User: The surface this nanobody covers spans helices, strands and loops of a DUF429 domain-containing protein from Methanobacterium.

Target: MKIIGIDLSGKPENPTGICFLDVHNLHFSTLFENKDILSYIFLKKPSLIVIDAPLSLPKGRCCLSKDCSCSKKGGHFREAEVQMRKYGRTLPLTFRGMRMLTERGIQIAERLKEEYIVLESHPRTIQKILGFSNLYEDLTNYFELPENISEHELDAALLVIAGVFYMHGEFMEFGDVDEGTIILPKNRNINDILNFKTHL

Starting nanobody: QVQLAESGGGLVQPGGSLRLSCSASGGFSSFFRVGWYRQAPGKQRELVASIFLLENGVTNYADSVKGRFTISRDNVEKRVYLEMNNLKPEDTAVYYCNARKSLKGYWGQGTQVTVSS

Computed backbone of the complex, before any changes:
């Protein structure tokens, strides 16, 4: 089982956290440019990619600018954000930081969608559902982690965990499939999910 | 263009059973997941059950149907089924089959399930 989690930043000047699950082991990287992120994915050839970014626009929109002609035809949220509010707080996609993140996420997903299974998820909400109060310490109960791991890389590890739950059928799906969805893990014992993949 | 077709809907009394069927033009070989969704009047479409086509046929169920509904695949007939048992009035909805390749999914036209005394 090969899964990549991507804690995408809104622009290349900021770090993007990467976590790669290779069977049982987590590998971490911090990358910046889209080309380097895509090259990493193409080299690792994962079965599943989980990204912390909106990968689509609200229905009716062609862009997220407030000055765009389509701003009268579409809203500030997708149905996925609306449905996810019962688990976590969401920001409008038209907010400047979210706009940049969404535009970047769409660009990356367009390069991947023909060859890879790509999901959208949300690390803070994953953390809340799984009951992690201290992310680093809680993750060390399940994985060996480097001492100097970044917060972005830890968030990418949460995305990998959501991907493992997804591949075991233990997921929730929020939003309209045609507009785009957010995948979150069900509240399950992580050892039951992770240990099943290790028993041969 | 891929076309999906659902069948097996109808009117049934509470506690009854129905079996929904989904077929795809050209079969399901290019898809990684098939899901059954339902939409009741005035509600959002929701995932009821899904089955992965790539590996061990892993399934997922909404909590509201777990233990009552079973999703399955028949590779010979190239169909995906939803067996619905112990039906309740709250199961009344239009049921849709969805087949996924990546971010893109394909829908059937839907089949009505009505659970009423």
């Amino acid at each position: 089982m090969k899964i990549i989690g991507i804690d995408l930043s809104g622009k290349p000047e900021n770090p993007t956290g990467i976590c790669f699950l290779d069977v049982h082991n987590l590998h971490f990287s911090t990358l910046f440019e889209n080309k380097d992120i895509l090259s990493y994915i193409f080299l690792k050839k994962p079965s599943l990619i989980v990204i912390d970014a909106p990968l689509s626009l609200p229905k009716g929109r062609c862009c997220l600018s407030k000055d765009c002609s389509c701003s009268k035809k579409g809203g500030h949220f997708r149905e996925a954000e609306v449905q996810m509010r019962k688990y976590g707080r969401t920001l409008p996609l038209t907010f400047r930081g979210m706009r940049m993140l969404t535009e970047r996420g769409i660009q990356i997903a367009e390069r991947l969608k023909e060859e890879y299974i790509v999901l959208e998820s949300h690390p803070r909400t994953i953390q809340k559902i799984l009951g992690f109060s201290n992310l680093y310490e809680d993750l060390t109960n399940y994985f060996e982690l480097p001492e100097n791991i970044s917060e972005h890389e830890l968030d990418a590890a949460l995305l990998v965990i959501a991907g493992v739950f997804y591949m075991h059928g233990e997921f929730m799906e929020f939003g309209d499939v045609d507009e785009g969805t957010i995948i979150l893990p069900k509240n399950r014992n992580i050892n039951d999910i992770l240990n099943f993949k290790t028993h041969l | 263009q891929v076309q999906l077709a659902e069948s097996g809907g109808g009117l049934v009394q509470p506690g009854g059973s129905l079996r929904l069927s989904c077929s795809a033009s050209g079969g399901f070989s290019s898809f990684f997941r098939v899901g059954w969704y339902r939409q009741a009047p005035g509600k959002q479409r929701e995932l009821v059950a899904s089955i992965f086509l790539l590996e061990n046929g892993v399934t997922n169920y909404a909590d509201s149907v777990k233990g009552r509904f079973t999703i399955s695949r028949d590779n010979v007939e190239k169909r995906v089924y939803l067996e619905m048992n112990n039906l309740k009035p709250e199961d009344t909805a239009v049921y849709y089959c969805n087949a996924r390749k990546s971010l893109k999914g394909y829908w059937g036209q839907g089949t009505q399930v009505t659970v009423s005394s």

How should I read the answers?

Model: Every structure and binding outcome here is predicted rather than measured. Numbering runs sequentially along each chain, not by an antibody scheme. Edited residues are the binder's, and the residues they touch are the target's.

User: In CDR3, R100 forms a salt bridge with target E173. Is R to I at position 100 harmful or helpful?

Model: Very harmful, the prediction suggests. No reliable bound arrangement emerges, probably because isoleucine cannot pair with the glutamate's charge.

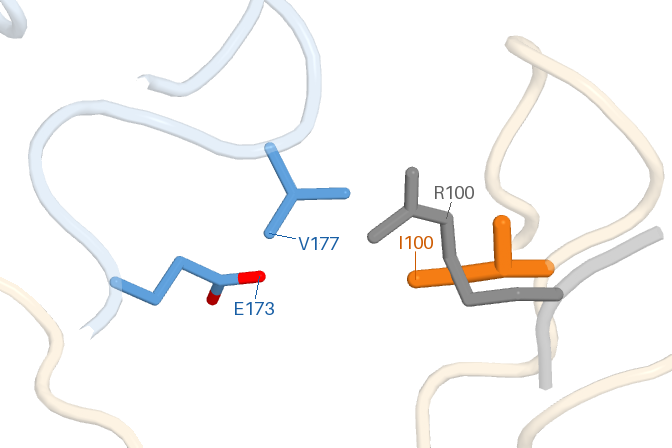
R to I at position 100 near target E173 and V177, with the old side chain gray, the new orange and target residues blue. In every panel, a dashed line is a polar contact in that particular model; the discussion ignores those that don't recur across predictions.

User: Take F to M at position 32, F to V at position 52 and R to K at position 100. F32 in CDR1 touches I117 and Y166, F52 in CDR2 touches Y166 and M167, and R100 pairs with E173. Does this variant bind better?

Model: No, it is predicted to bind far worse and cannot be placed confidently. Keeping the positive charge is not enough in this combination.

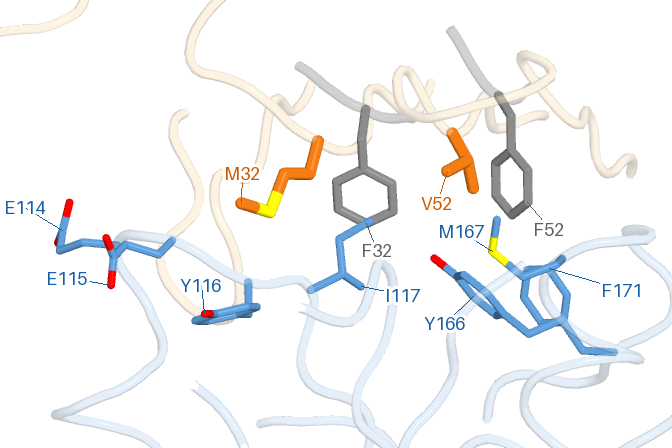
The edits at positions 32 and 52, near target I117, Y166 and M167.

User: Next come F to I at position 32, V to N at position 58 and N to Y at position 98. The old residues meet I117 and Y166, H168, and marginally V177, respectively. This variant and the start bind about equally: true or false?

Model: False; predicted binding is far worse. Without a dependable complex, contacts cannot explain why.

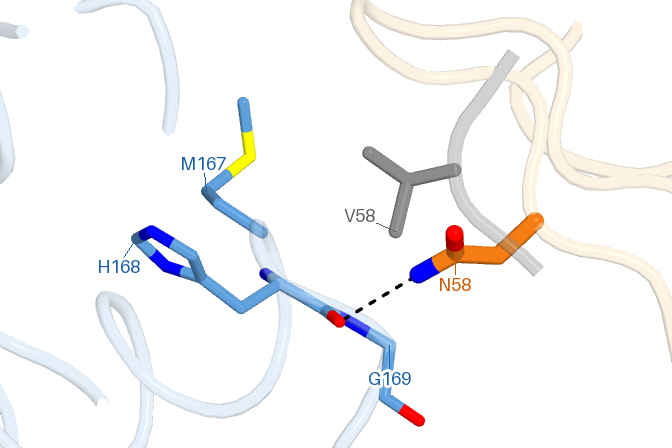
V to N at position 58, near target M167, H168 and G169.

User: Could F to S at position 32, F to V at position 52 and V to R at position 58 boost binding? The originals cover I117 and Y166 through H168.

Model: No, expected binding drops sharply. S32 keeps only I117, V52 keeps only Y166, and R58 lies against M167 and H168. Binder R33 and S102 each lose a hydrogen bond. Smaller side chains at 32 and 52 may leave this hydrophobic patch poorly covered.

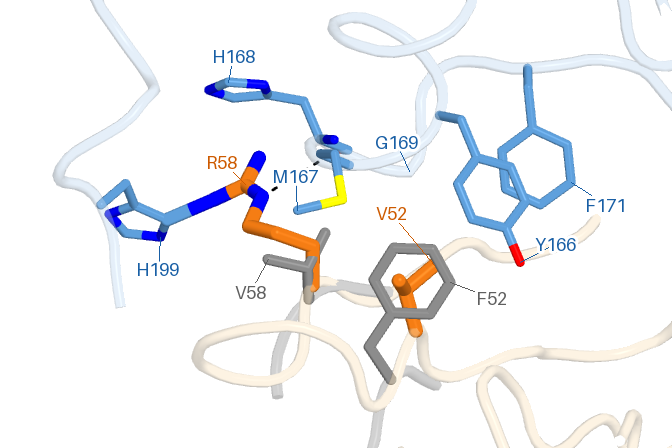
The edits at positions 52 and 58, near target Y166, M167 and H168.

User: Following F to N at position 32 alone, replacing the ring against I117 and Y166, how does binding compare?

Model: It is modelled as worse than the start. N32 touches I117 and hydrogen-bonds to Y166, but binder R33 and Y37 lose their hydrogen bonds to Y166 and E173. The new bond seemingly cannot repay those losses and the missing ring.

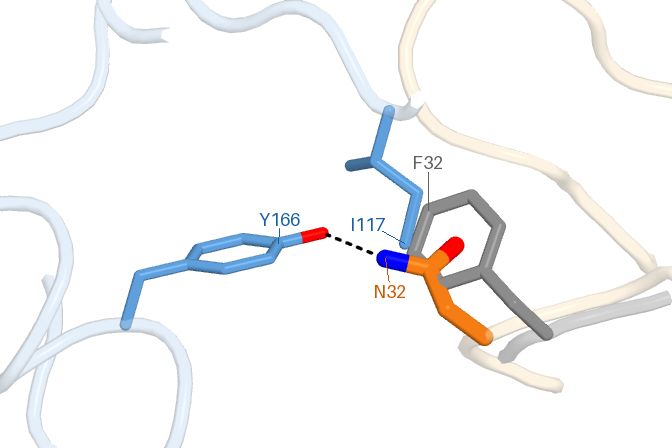
F to N at position 32, near target I117 and Y166.

User: L54 in CDR2 has no stable contact. Should L to F at position 54 count as a gain in binding?

Model: Yes, a predicted gain, and this variant becomes the working design. F54 rests on I117 and M167, suggesting that the larger ring reaches hydrophobic surface that leucine misses.

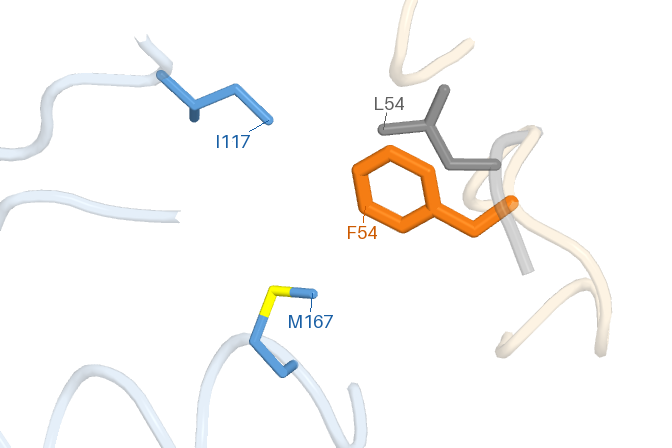
L to F at position 54, near target I117 and M167.

User: Are F to L at position 52, V to P at position 58 and K to R at position 104 harmful or helpful? F52 touches Y166 and M167, V58 touches H168, and K104 has no regular partner.

Model: Neither, apparently: computed binding is about level, so the edits are dropped. L52 and P58 keep the same partners, plausibly because both remain nonpolar. R104 sits near the like-charged K113.

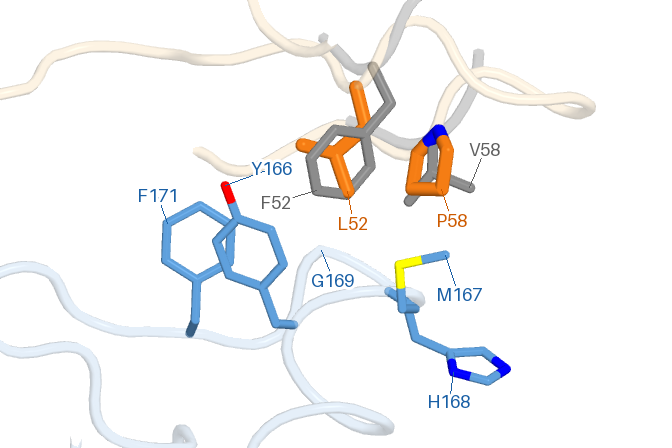
The edits at positions 52 and 58, near target Y166, M167 and H168.

User: Is binding better with F to M at position 32, E to Q at position 55 and S to N at position 102? F32 meets I117 and Y166, E55 lacks a lasting contact, and S102 hydrogen-bonds to the backbone of K113 and Y116.

Model: No, far worse in the prediction. M32 loses Y166, N102 loses the Y116 bond, and Q55 remains free. Either loss could be responsible.

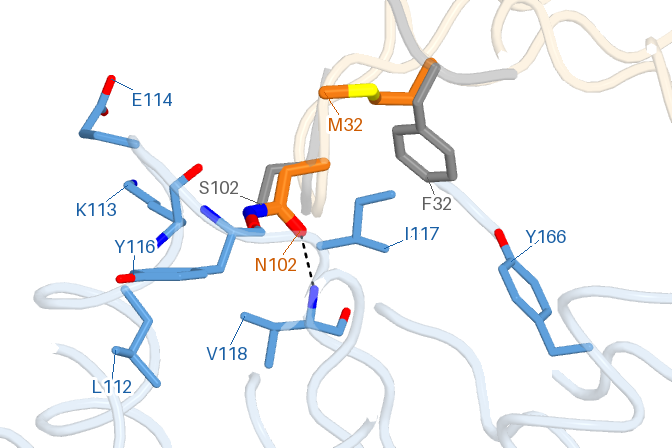
The edits at positions 32 and 102, near target K113, Y116, I117 and Y166.

User: Consider F to H at position 32, V to P at position 58 and K to R at position 104. F32 touches I117 and Y166, V58 touches H168, and K104 is unpaired. Binding matches the working design: true or false?

Model: False; predicted binding improves, and all three edits carry forward. H32 touches I117 and hydrogen-bonds to Y166, P58 meets H168 and G169, and R104 stays unpaired. Binder K101 gains a salt bridge to E114, though R33 and Y37 lose hydrogen bonds. Histidine may suit by combining a ring with polarity, but its effect is not isolated.

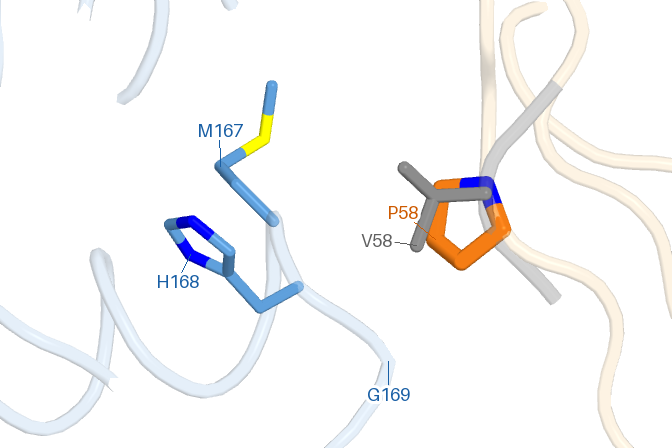
V to P at position 58, near target M167, H168 and G169.

User: Could S to D at position 29, F to L at position 52 and G to A at position 105 boost binding? Only F52 has firm contacts, now Y166 and F171.

Model: Yes, expected binding rises, making this the working design. L52 meets Y166 and M167, A105 grazes V177, and D29 has no partner. Binder Y37, F54 and N60 pick up contacts with V177, I117 and K186, respectively, so the overall fit may be closer.

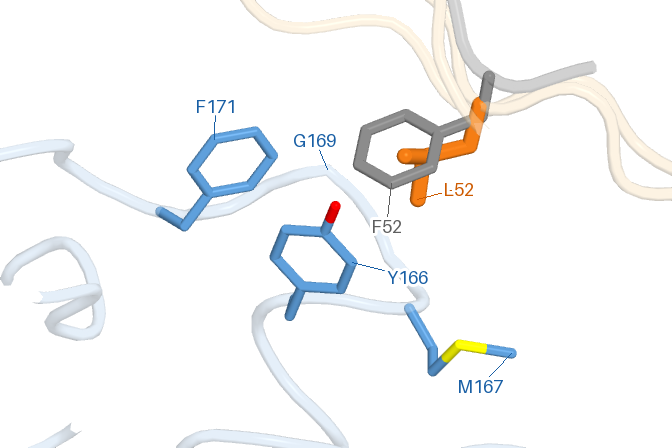
F to L at position 52, near target Y166, M167 and F171.

User: R33 and R100 both pair with E173 and touch F171 and V177, respectively. S102 touches K113 and bonds to the Y116 and V118 backbone. How does binding compare after R to L at position 33, R to A at position 100 and S to K at position 102?

Model: It is modelled as far worse, and the binder shifts. L33 and K102 merely brush the target, while A100 loses contact. Losing both salt bridges and the backbone bonds probably removes important anchors.

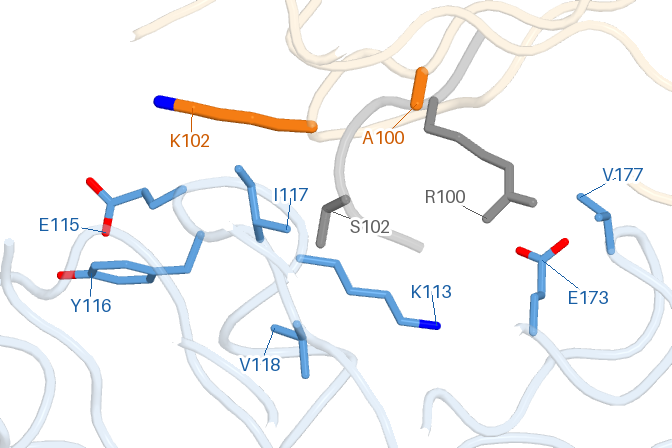
The edits at positions 100 and 102, near target K113, Y116 and E173.

User: Do T to Y at position 59, R to V at position 100 and A to Y at position 105 amount to a gain? T59 grazes H168 and G169, R100 holds E173 and V177, and A105 grazes V177.

Model: No, a predicted loss. Y105 lies against V177 and hydrogen-bonds to T181, but Y59 only skims G169 and V100 disengages. The missing salt bridge may outweigh the additions.

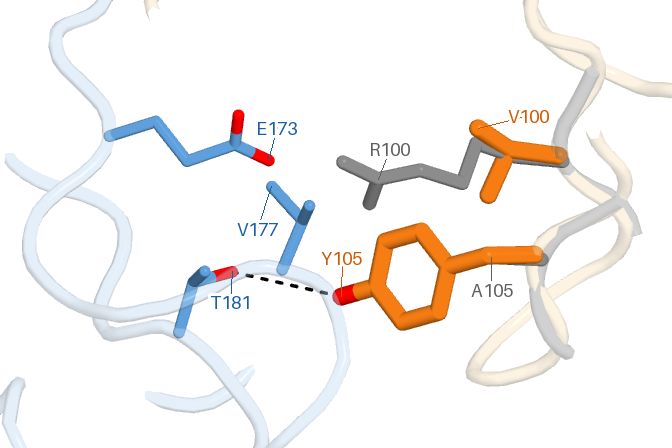
The edits at positions 100 and 105, near target E173, V177 and T181.

User: Are L to Q at position 52, T to D at position 59 and N to T at position 98 harmful or helpful? L52 rests on Y166 and M167, T59 skims H168 and G169, and N98 skims V177.

Model: Very harmful, by prediction. Q52 bonds to the M167 backbone but leaves Y166, D59 grazes G169, and T98 has no partner. Binder R33 loses its E173 salt bridge. That loss, or polarity on a hydrophobic patch, could explain the drop.

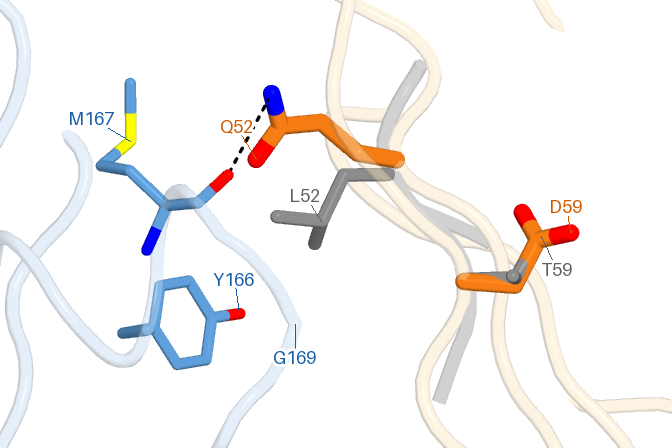
The edits at positions 52 and 59, near target Y166, M167 and G169.

User: Is binding better with L to Y at position 52, K to Q at position 101 and L to R at position 103? L52 meets Y166 and M167, K101 now only brushes E114, and L103 sits against target L55 and V118.

Model: No, computed binding is far worse. Y52 hydrogen-bonds to E173, Q101 touches E114, and R103 moves to A109 and pairs with E110. These contacts seemingly cannot replace the packing lost at 103 and at binder R33, F54 and P58.

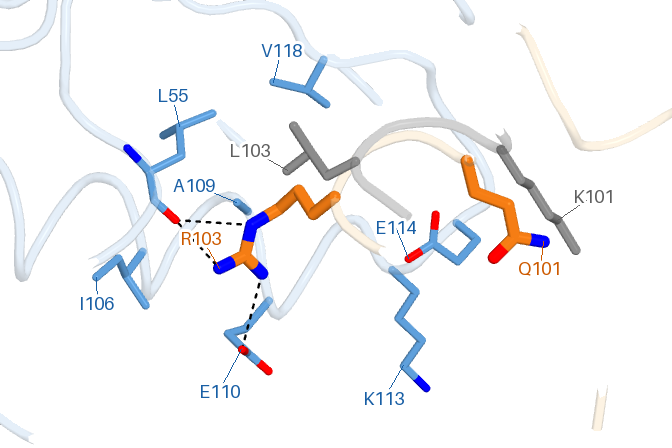
The edits at positions 101 and 103, near target L55, E110, E114 and V118.

User: Take P to F at position 58, T to I at position 59 and L to T at position 103. P58 touches H168, T59 skims H168 and G169, and L103 covers L55 and V118. Binding stays level: true or false?

Model: False; it is predicted to be far worse. F58 adds M167 and I59 changes little, but T103 only grazes K113 and V118, and binder S102 loses its V118 bond. Threonine may be too short and polar here, though the other edits could contribute.

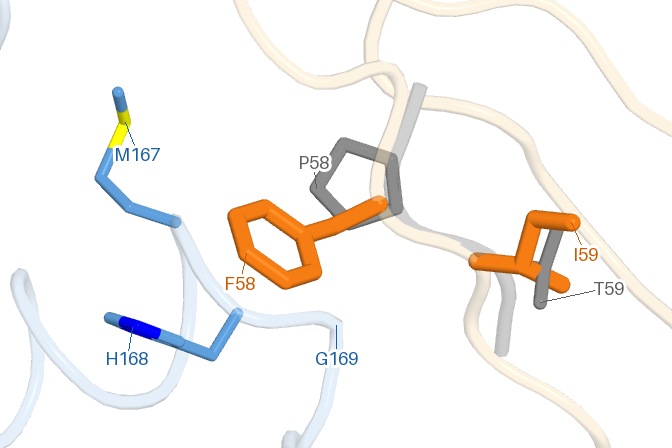
The edits at positions 58 and 59, near target M167, H168 and G169.

User: Which design comes out best?

Model: The working design carrying D29, H32, L52, F54, P58, R104 and A105. It has a confidently modelled interface and is predicted to bind far better than the start.

Final sequence: QVQLAESGGGLVQPGGSLRLSCSASGGFDSFHRVGWYRQAPGKQRELVASILLFENGPTNYADSVKGRFTISRDNVEKRVYLEMNNLKPEDTAVYYCNARKSLRAYWGQGTQVTVSS

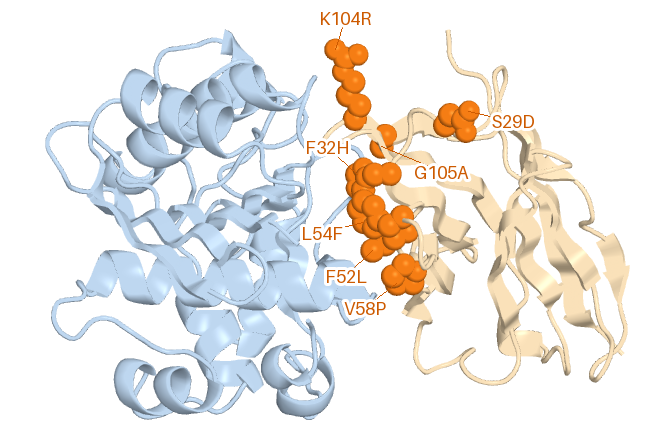
The final complex, with the target pale blue, the binder pale orange and side chains that differ from the start as orange spheres.

User: What does this target want from a binder?

Model: The predictions favor covering target I117, Y166 and M167 with phenylalanine at 54, the only gain traced to a single edit, a histidine or phenylalanine ring at 32, and leucine or phenylalanine at 52. Proline or valine at 58 suits target H168.

They also favor arginines at 33 and 100 against target E173, a small hydrogen-bonding serine at 102 along the target backbone, and leucine at 103 against target L55 and V118. Binder framework residues Y37, N60 and W107 add packing and hydrogen bonds, though no edit tests them.

They disfavor removing the charge at 100 or the ring at 32. Larger residues at 102 and polar ones at 52 or 103 also look unfavorable, but that evidence comes only from combined edits.